Biochemist: The target is an oxidoreductase-like domain-containing protein from Betaproteobacteria.

Target sequence: MDGATAQAMFAVLQQRAAALGITLRNPPPEPTTCCGRGCNGCVWEGFLSAAEYWRQEALLQLQD

Starting antibody Fv, heavy (HC) and light (LC) chains, each numbered sequentially: VH: QVQLVQSGAEVKKPGSSVKVSCKASGYNFVLSLLHWVRQAPGQGLEWMGVIEPIFDEPDYNQRFKGRVTITADESTSTAYMELSSLRSEDTAVYYCARANLKYLSLDYWGQGTLVTVSS VL: DIVMTQTPLSLSVTPGQPASISCRSSRSYLDLFGNIALHWYLQKPGQSPQLLIYKISNRSIGVPDRFSGSGSGTDFTLKISRVEAEDVGVYYCSQGAWRSDTFGQGTKLEIK

Co-folded model of the target and the binder:
Amino acid sequence: MDGATAQAMFAVLQQRAAALGITLRNPPPEPTTCCGRGCNGCVWEGFLSAAEYWRQEALLQLQD
Amino acid sequence: QVQLVQSGAEVKKPGSSVKVSCKASGYNFVLSLLHWVRQAPGQGLEWMGVIEPIFDEPDYNQRFKGRVTITADESTSTAYMELSSLRSEDTAVYYCARANLKYLSLDYWGQGTLVTVSS
Amino acid sequence: DIVMTQTPLSLSVTPGQPASISCRSSRSYLDLFGNIALHWYLQKPGQSPQLLIYKISNRSIGVPDRFSGSGSGTDFTLKISRVEAEDVGVYYCSQGAWRSDTFGQGTKLEIK
Repeated sequence: MDGATAQAMFAVLQQRAAALGITLRNPPPEPTTCCGRGCNGCVWEGFLSAAEYWRQEALLQLQD
Repeated sequence: QVQLVQSGAEVKKPGSSVKVSCKASGYNFVLSLLHWVRQAPGQGLEWMGVIEPIFDEPDYNQRFKGRVTITADESTSTAYMELSSLRSEDTAVYYCARANLKYLSLDYWGQGTLVTVSS
Repeated sequence: DIVMTQTPLSLSVTPGQPASISCRSSRSYLDLFGNIALHWYLQKPGQSPQLLIYKISNRSIGVPDRFSGSGSGTDFTLKISRVEAEDVGVYYCSQGAWRSDTFGQGTKLEIK
């Protein structure tokens, strides 16, 4: 999953939640830069992991 | 009353394809995950793959790599599993099953679809 | 890849006697809540599989209390305290993940 795909996923699930009257927590903010310490532990890896966590949490709420 | 109703039995020749349908009712199909599991005669359960219908996003068991395609149609609440390049060892009952996202268990199963591959 | 191994693969039990089925996983998978998604299914003759036990030890709706599940880590056990004729079938353990599932080989339970 890349950043553009993550933003599209957030919007789809937020729209479905609104239609059902369900409040989701805010999705993780997209980083603007790399951490500057190389690619290991890059803020983008953290964002994409948090986005996947948010996705699963949202689907669980909406399935209920 | 969650219900998963599958298409009827099929007889196929080696080298052909089969497409099994699974129509869901009684729950929010689009916001759930649906799995496919098969069982050859006298054998155990074999997980084939899963679909996330809201994104039309499947994942597959690597053992079926390149032969299985799982799709979903939101408008009819129906999932499909297509298996290509059929072999006699693909003779099996094919099940769809709904995932309970809280527990990751398969809590409702379709009735099964027998696919017989014979020359 | 997770491998689920059941023992025994076949049981023949006198009615009223206990039965025990072991399930071992090659590794653990933890769900979103930090729990092992280890489940047991029963497939009665001629039927689709049905959920019996979820999350190691929780009985599914309508499952009699003679069925119990236990275990941790990679080792899990299903017990039937007093086997009845209706318990005949094949028992499968599984470990669920968000986008995958893995089954054991199955254990066929028969009445002597």

Structural biologist: All structures here are computed, and every effect on binding is a call based on how a prediction rated the interface, not a measurement.

Biochemist: The first trial pairs HC Phe55→Trp/Lys102→Tyr, in CDR-H2 and CDR-H3. How does it fare?

Structural biologist: It comes out behind the starting design in the prediction. Neither version is placed reliably on the target, so there are no trustworthy contacts to compare, and the loss can't be assigned to either mutation.

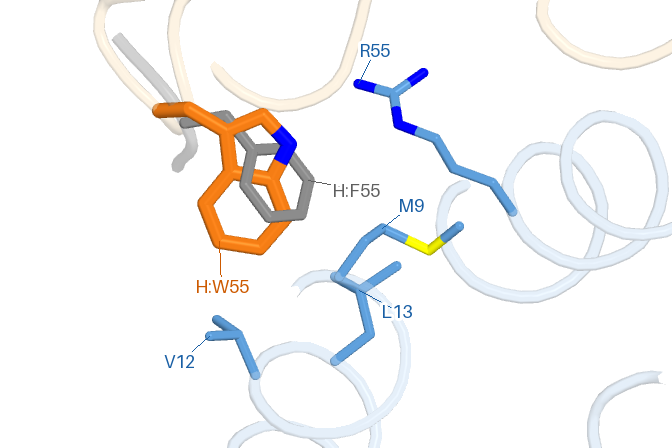
HC Phe55→Trp near target Met9, Val12, Leu13 and Arg55, with the old side chain gray, the new one orange and target residues blue. These views use one predicted model apiece and draw its polar contacts as dashes; the description keeps to bonds found in a majority of the models.

Biochemist: What about HC Val30→Trp, in CDR-H1?

Structural biologist: Predicted affinity is about the same, so the starting design stays. Val30 had no dependable placement, whereas Trp30 rests against target Arg16, Leu20 and Leu62. Two leucines and an arginine's aliphatic stem are plausible partners for an aromatic ring, but reaching them this way brings no clear gain.

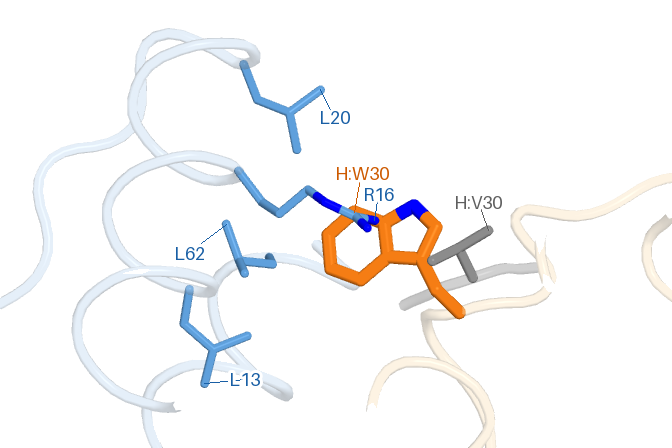
HC Val30→Trp beside target Leu13, Arg16, Leu20 and Leu62.

Biochemist: Does an aromatic ring suit CDR-H2, with HC Ile54→Phe?

Structural biologist: This one falls behind in the prediction. The ring adds bulk to a site that stays hydrophobic, but the docking is uncertain before and after, so contacts offer no explanation.

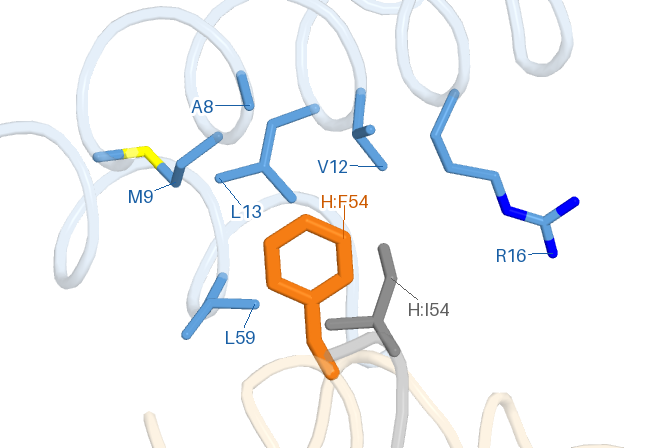
HC Ile54→Phe among target Met9, Val12, Leu13, Arg16 and Leu59.

Biochemist: And HC Leu101→Val, in CDR-H3?

Structural biologist: Predicted affinity is lower. Valine is shorter and branches right beside the backbone. Either difference could matter, though neither design settles into an arrangement that would show which.

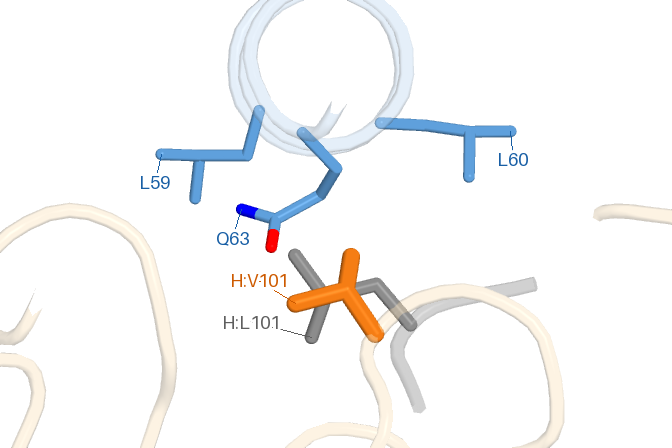
HC Leu101→Val with target Leu59, Leu60 and Gln63.

Biochemist: What happens with HC Ile54→Pro?

Structural biologist: It also trails the starting design in the prediction, again without a credible binding position. Proline restricts the backbone and removes its amide hydrogen. Since both phenylalanine and proline lose ground, I infer that isoleucine's size and shape suit this spot.

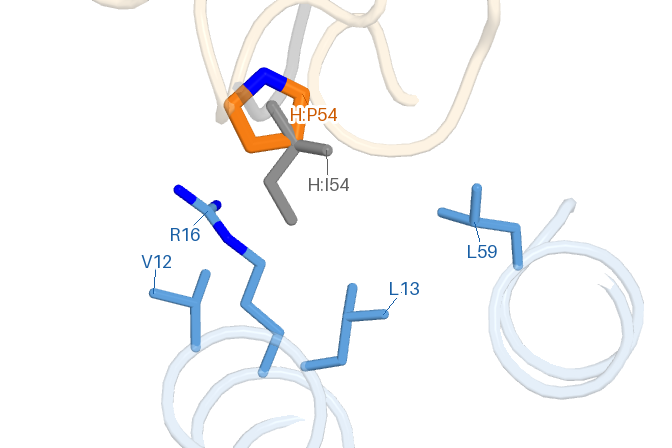
HC Ile54→Pro near target Val12, Leu13, Arg16 and Leu59.

Biochemist: On the other chain, how does LC Trp98→Gln do in CDR-L3?

Structural biologist: Predicted affinity drops. A broad aromatic surface gives way to a flexible polar amide, but the complex is too uncertain either way to identify a lost contact.

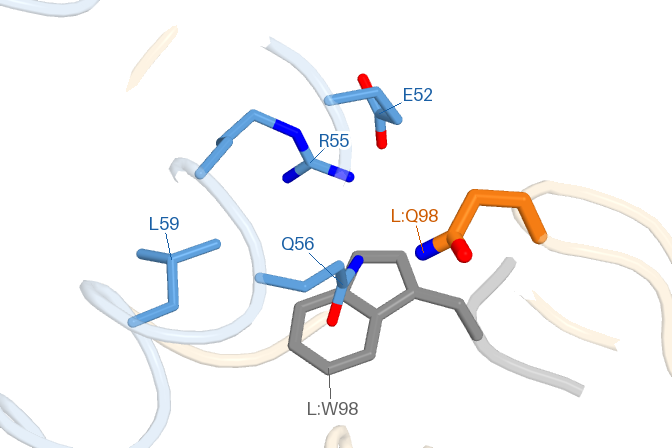
LC Trp98→Gln alongside target Glu52, Arg55, Gln56 and Leu59.

Biochemist: What does HC Glu57→Gln do in CDR-H2?

Structural biologist: It comes out level in the prediction and isn't kept. The mutation removes a negative charge while preserving the shape. With the docking still unresolved, that says little about whether the charge has a useful partner.

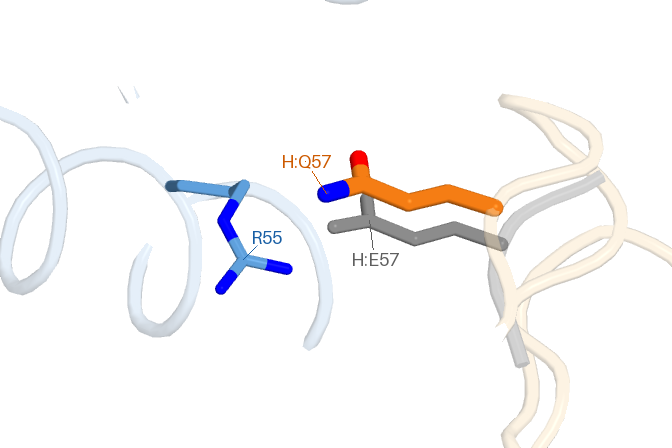
HC Glu57→Gln next to target Arg55.

Biochemist: And a hydroxyl in CDR-H3, with HC Leu101→Thr?

Structural biologist: It lands behind in the prediction, with no firm placement to interpret. Threonine is polar and valine isn't, yet both lose to leucine. That suggests the trouble is their shared short, beta-branched shape.

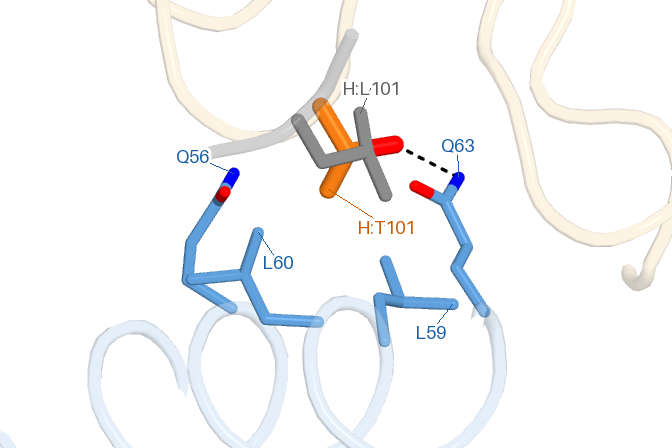
HC Leu101→Thr with target Gln56, Leu59, Leu60 and Gln63.

Biochemist: How about LC Trp98→Leu?

Structural biologist: Predicted affinity is lower, and the contacts remain unreliable. Leucine is hydrophobic but, like glutamine, falls short of tryptophan, so ring shape or size may matter here. The starting sequence is still the best design so far.

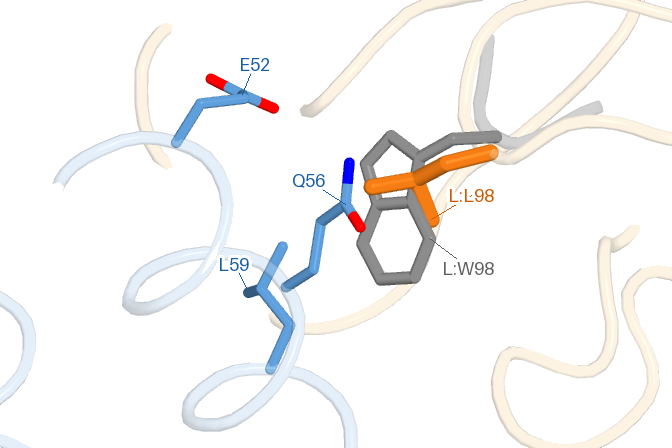
LC Trp98→Leu near target Glu52, Gln56 and Leu59.

Biochemist: What does the prediction make of HC Leu31→Phe, in CDR-H1?

Structural biologist: It comes out far ahead and becomes the best design so far. With Leu31 the antibody had no settled position; Phe31 now nestles against target Arg16, Leu20 and Leu62. These helical residues are distant in sequence but form one largely nonpolar patch, and the flat ring probably anchors the antibody there. HC Trp30 touched the same patch without a gain, so the position presenting the ring seems to matter.

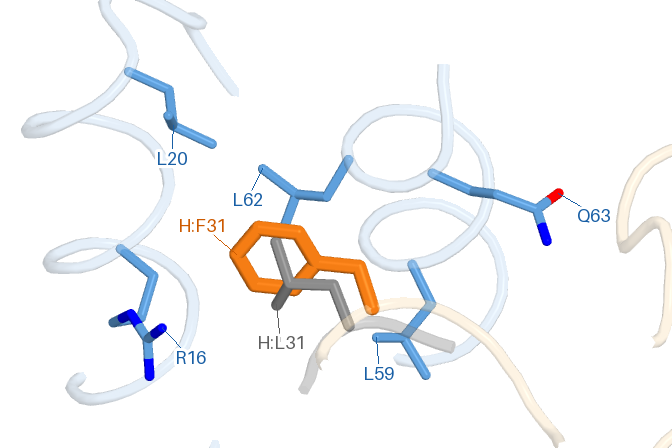
HC Leu31→Phe among target Arg16, Leu20, Leu59, Leu62 and Gln63.

Biochemist: With HC Phe31 carried forward, what does LC Trp98→Phe do?

Structural biologist: Predicted affinity is essentially unchanged, so tryptophan stays. Both rings lie against target Gln56 and Leu59. Elsewhere, LC Leu32 picks up target Glu52, while HC Glu52 loses target Leu59 and LC Phe33 loses target Leu60. A smaller aromatic seems sufficient where glutamine and leucine weren't, although those were tried on the starting design.

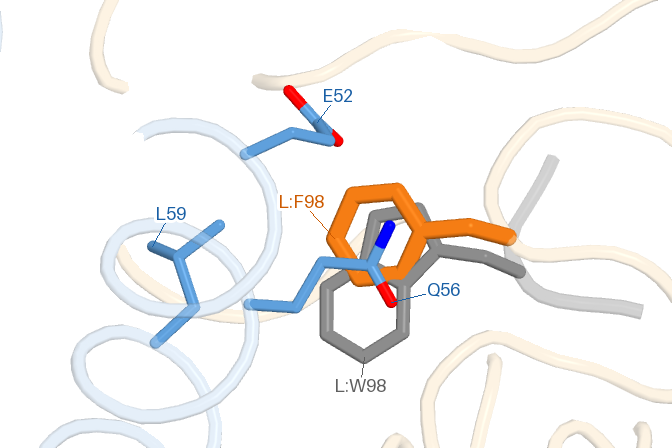
LC Trp98→Phe beside target Glu52, Gln56 and Leu59.

Biochemist: How does HC Leu101→Met compare?

Structural biologist: Predicted affinity is higher, making this the best design so far. Leu101 touched target Leu59, Leu60 and Gln63, with a hydrogen bond from its backbone to that glutamine. Met101 keeps all this, and its backbone also bonds to target Gln56.

In CDR-H1, HC Asn28 gains contact and a main-chain hydrogen bond with target Gln63, and HC Phe31 extends to target Leu59, though LC Leu32 loses target Gln56. My inference is that long, flexible methionine lets the loop seat more closely against the helix, which short valine and threonine may not allow.

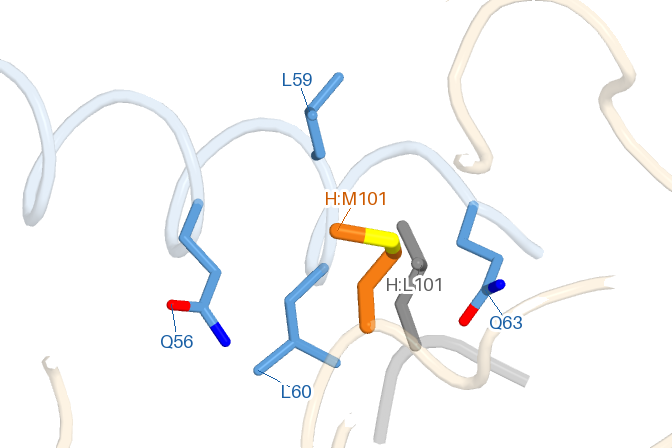
HC Leu101→Met against target Gln56, Leu59, Leu60 and Gln63.

Biochemist: Building on HC Phe31 and Met101, what about HC Phe55→Tyr?

Structural biologist: It comes out far behind in the prediction. Phe55 sat against target Met9, Val12, Leu13 and Arg55. Tyr55 is modelled somewhere else, touching target Arg25 and Asn26 and hydrogen-bonding to the latter's backbone. LC Phe33 also loses target Glu57, while LC Leu32 regains target Gln56.

The original patch is mostly hydrophobic and probably has little room for a larger ring bearing a polar group. That would also fit HC Trp55, although its trial included a second mutation.

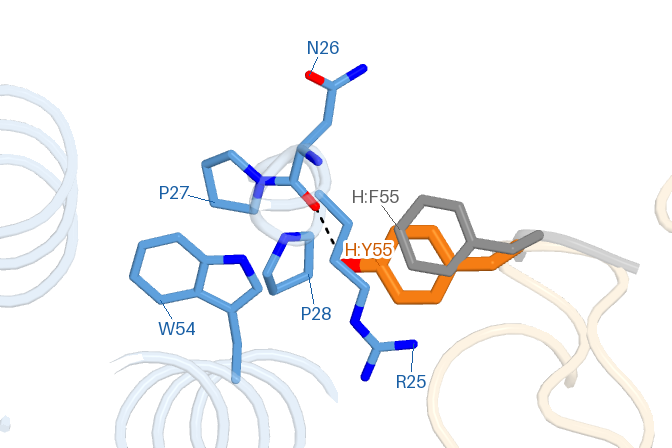
HC Phe55→Tyr, with the old binder laid onto the new pose, near target Arg25, Asn26, Pro27, Pro28 and Trp54.

Biochemist: And HC Met101→His?

Structural biologist: The two are about even in the prediction, and methionine stays. His101 still touches target Leu59, Leu60 and Gln63 and keeps the backbone bond to Gln63. The bond to target Gln56 goes, and one to the backbone of target Leu59 appears.

Meanwhile, HC Asn28 loses its packing and main-chain bond with target Gln63, HC Phe55 loses target Arg55, and LC Leu32 gains target Gln56. These changes apparently balance. Position 101 seems to tolerate polarity, provided the side chain is long enough and isn't beta-branched.

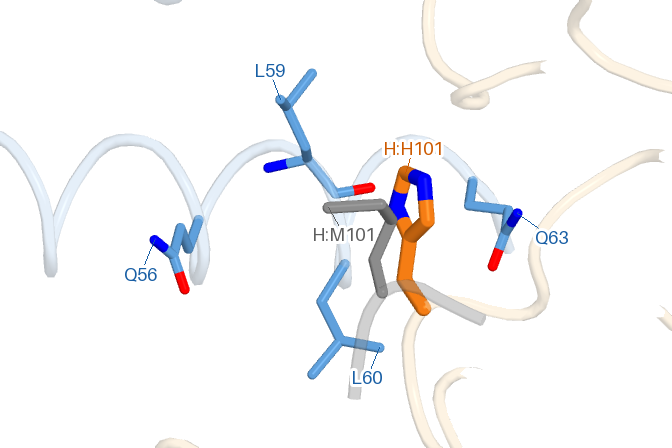
HC Met101→His with target Gln56, Leu59, Leu60 and Gln63.

Biochemist: What comes of HC Asn28→Trp/Asn100→Tyr, in CDR-H1 and CDR-H3?

Structural biologist: Predicted affinity is lower than for the best design so far. Asn28 hydrogen-bonded to the backbone of target Leu62 and Gln63; Trp28 gives that up and leans on target Leu20. Asn100 only grazed target Gln63, while Tyr100 meets target Leu60. The salt bridge from HC Arg98 to target Asp64 disappears, as does LC Trp98's contact with target Leu59.

The new hydrophobic contacts probably don't repay the lost polar ones around the helix end, but neither mutation can be blamed individually.

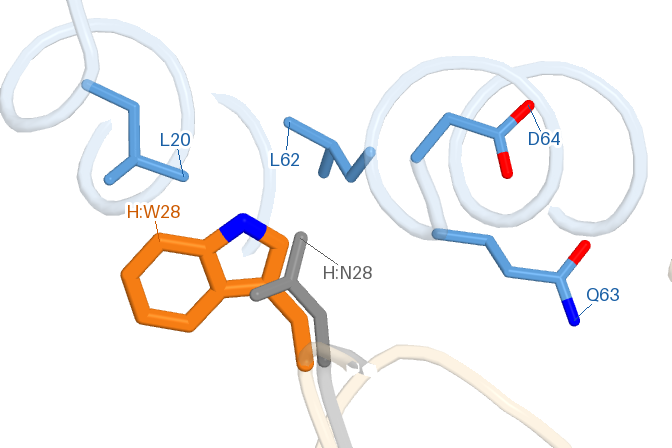
HC Asn28→Trp near target Leu20, Leu62, Gln63 and Asp64.

Biochemist: How does HC Phe31→Ile fare?

Structural biologist: It falls far behind in the prediction. Phe31 spanned target Leu13, Arg16, Leu20, Leu59 and Leu62, and with isoleucine the antibody no longer docks convincingly. Leucine had the same problem, so hydrophobicity alone seems insufficient. The site appears to need the ring's reach and flat face.

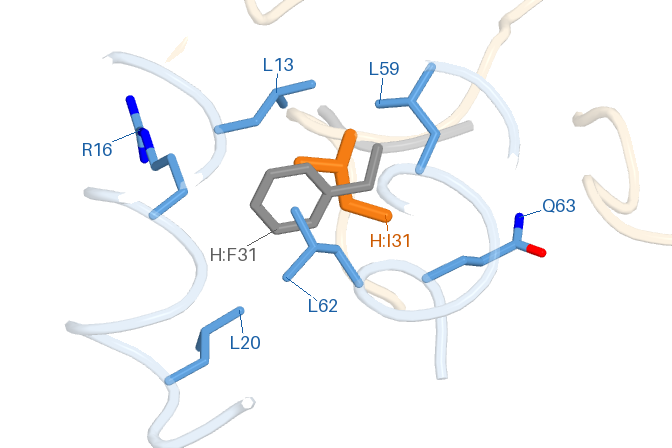
HC Phe31→Ile among target Leu13, Arg16, Leu20, Leu59, Leu62 and Gln63.

Biochemist: What about LC Leu32→Tyr/Trp98→Phe, in CDR-L1 and CDR-L3?

Structural biologist: The pair comes out ahead in the prediction and is kept. Leu32 touched target Glu52 and Tyr53, whereas Tyr32 touches only Glu52. Trp98 hydrogen-bonded to target Glu52 and lay against target Arg55, Gln56 and Leu59; Phe98 retains just Arg55 and Gln56.

HC Glu52 shifts its packing from target Leu59 to Arg55, and HC Arg98 gains target Gln63. HC Phe55 loses contact with target Arg55, and HC Glu57 loses its salt bridge to it. These contacts don't readily explain the improvement. LC Trp98→Phe alone made no real difference before HC Met101 was present, but LC Tyr32 is never tried alone, so the credit stays with the pair.

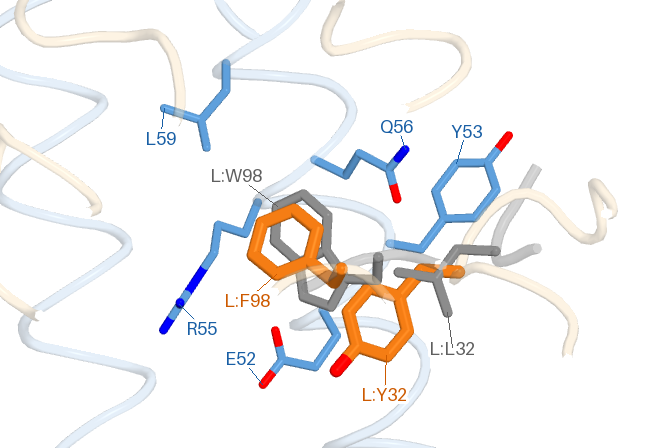
LC Leu32→Tyr/Trp98→Phe beside target Glu52, Tyr53, Arg55, Gln56 and Leu59.

Biochemist: Which design is best overall?

Structural biologist: The one carrying HC Leu31→Phe/Leu101→Met and LC Leu32→Tyr/Trp98→Phe. Its predicted affinity is far higher than the starting design's, though the modelled interface is only moderately confident.

Final sequence: VH: QVQLVQSGAEVKKPGSSVKVSCKASGYNFVFSLLHWVRQAPGQGLEWMGVIEPIFDEPDYNQRFKGRVTITADESTSTAYMELSSLRSEDTAVYYCARANMKYLSLDYWGQGTLVTVSS VL: DIVMTQTPLSLSVTPGQPASISCRSSRSYLDYFGNIALHWYLQKPGQSPQLLIYKISNRSIGVPDRFSGSGSGTDFTLKISRVEAEDVGVYYCSQGAFRSDTFGQGTKLEIK

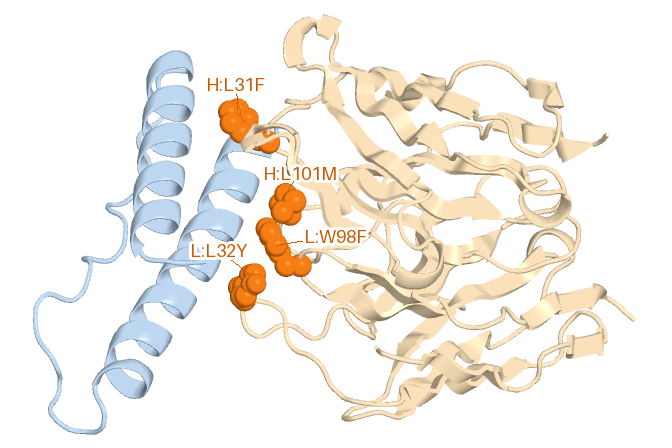
The whole final complex, with the target pale blue, the binder pale orange and side chains that differ from the start as orange spheres.

Biochemist: So what does this target want from a binder?

Structural biologist: The predictions favor nonpolar coverage of its helical surface. Above all, they favor phenylalanine at HC 31, bridging target Leu13, Arg16 and Leu20 to Leu59 and Leu62. Beside it, HC Ile54 and Phe55 cover the patch around target Met9, Val12 and Leu13. At HC 101, methionine fits against target Leu59, Leu60 and Gln63, with histidine comparable.

On the light chain, they favor an aromatic at LC 98, near target Arg55 and Gln56, with LC Phe98 and Tyr32 together doing best. LC Phe33 covers target Tyr53, Gln56, Glu57 and Leu60.

Polar contacts complete the modelled interface, though their individual value is untested. HC Asn28, Ser32 and the backbones of HC Ala99 and Met101 hydrogen-bond with target Gln63. Salt bridges join HC Glu52 to target Arg55, framework HC Glu74 to target Arg16, and HC Arg98 to target Asp64.

The predictions argue against leucine or isoleucine at HC 31, tyrosine at HC 55, and large rings at HC 28 and 100 together. On the starting design, they also disfavor phenylalanine or proline at HC 54, valine or threonine at HC 101, and glutamine or leucine at LC 98.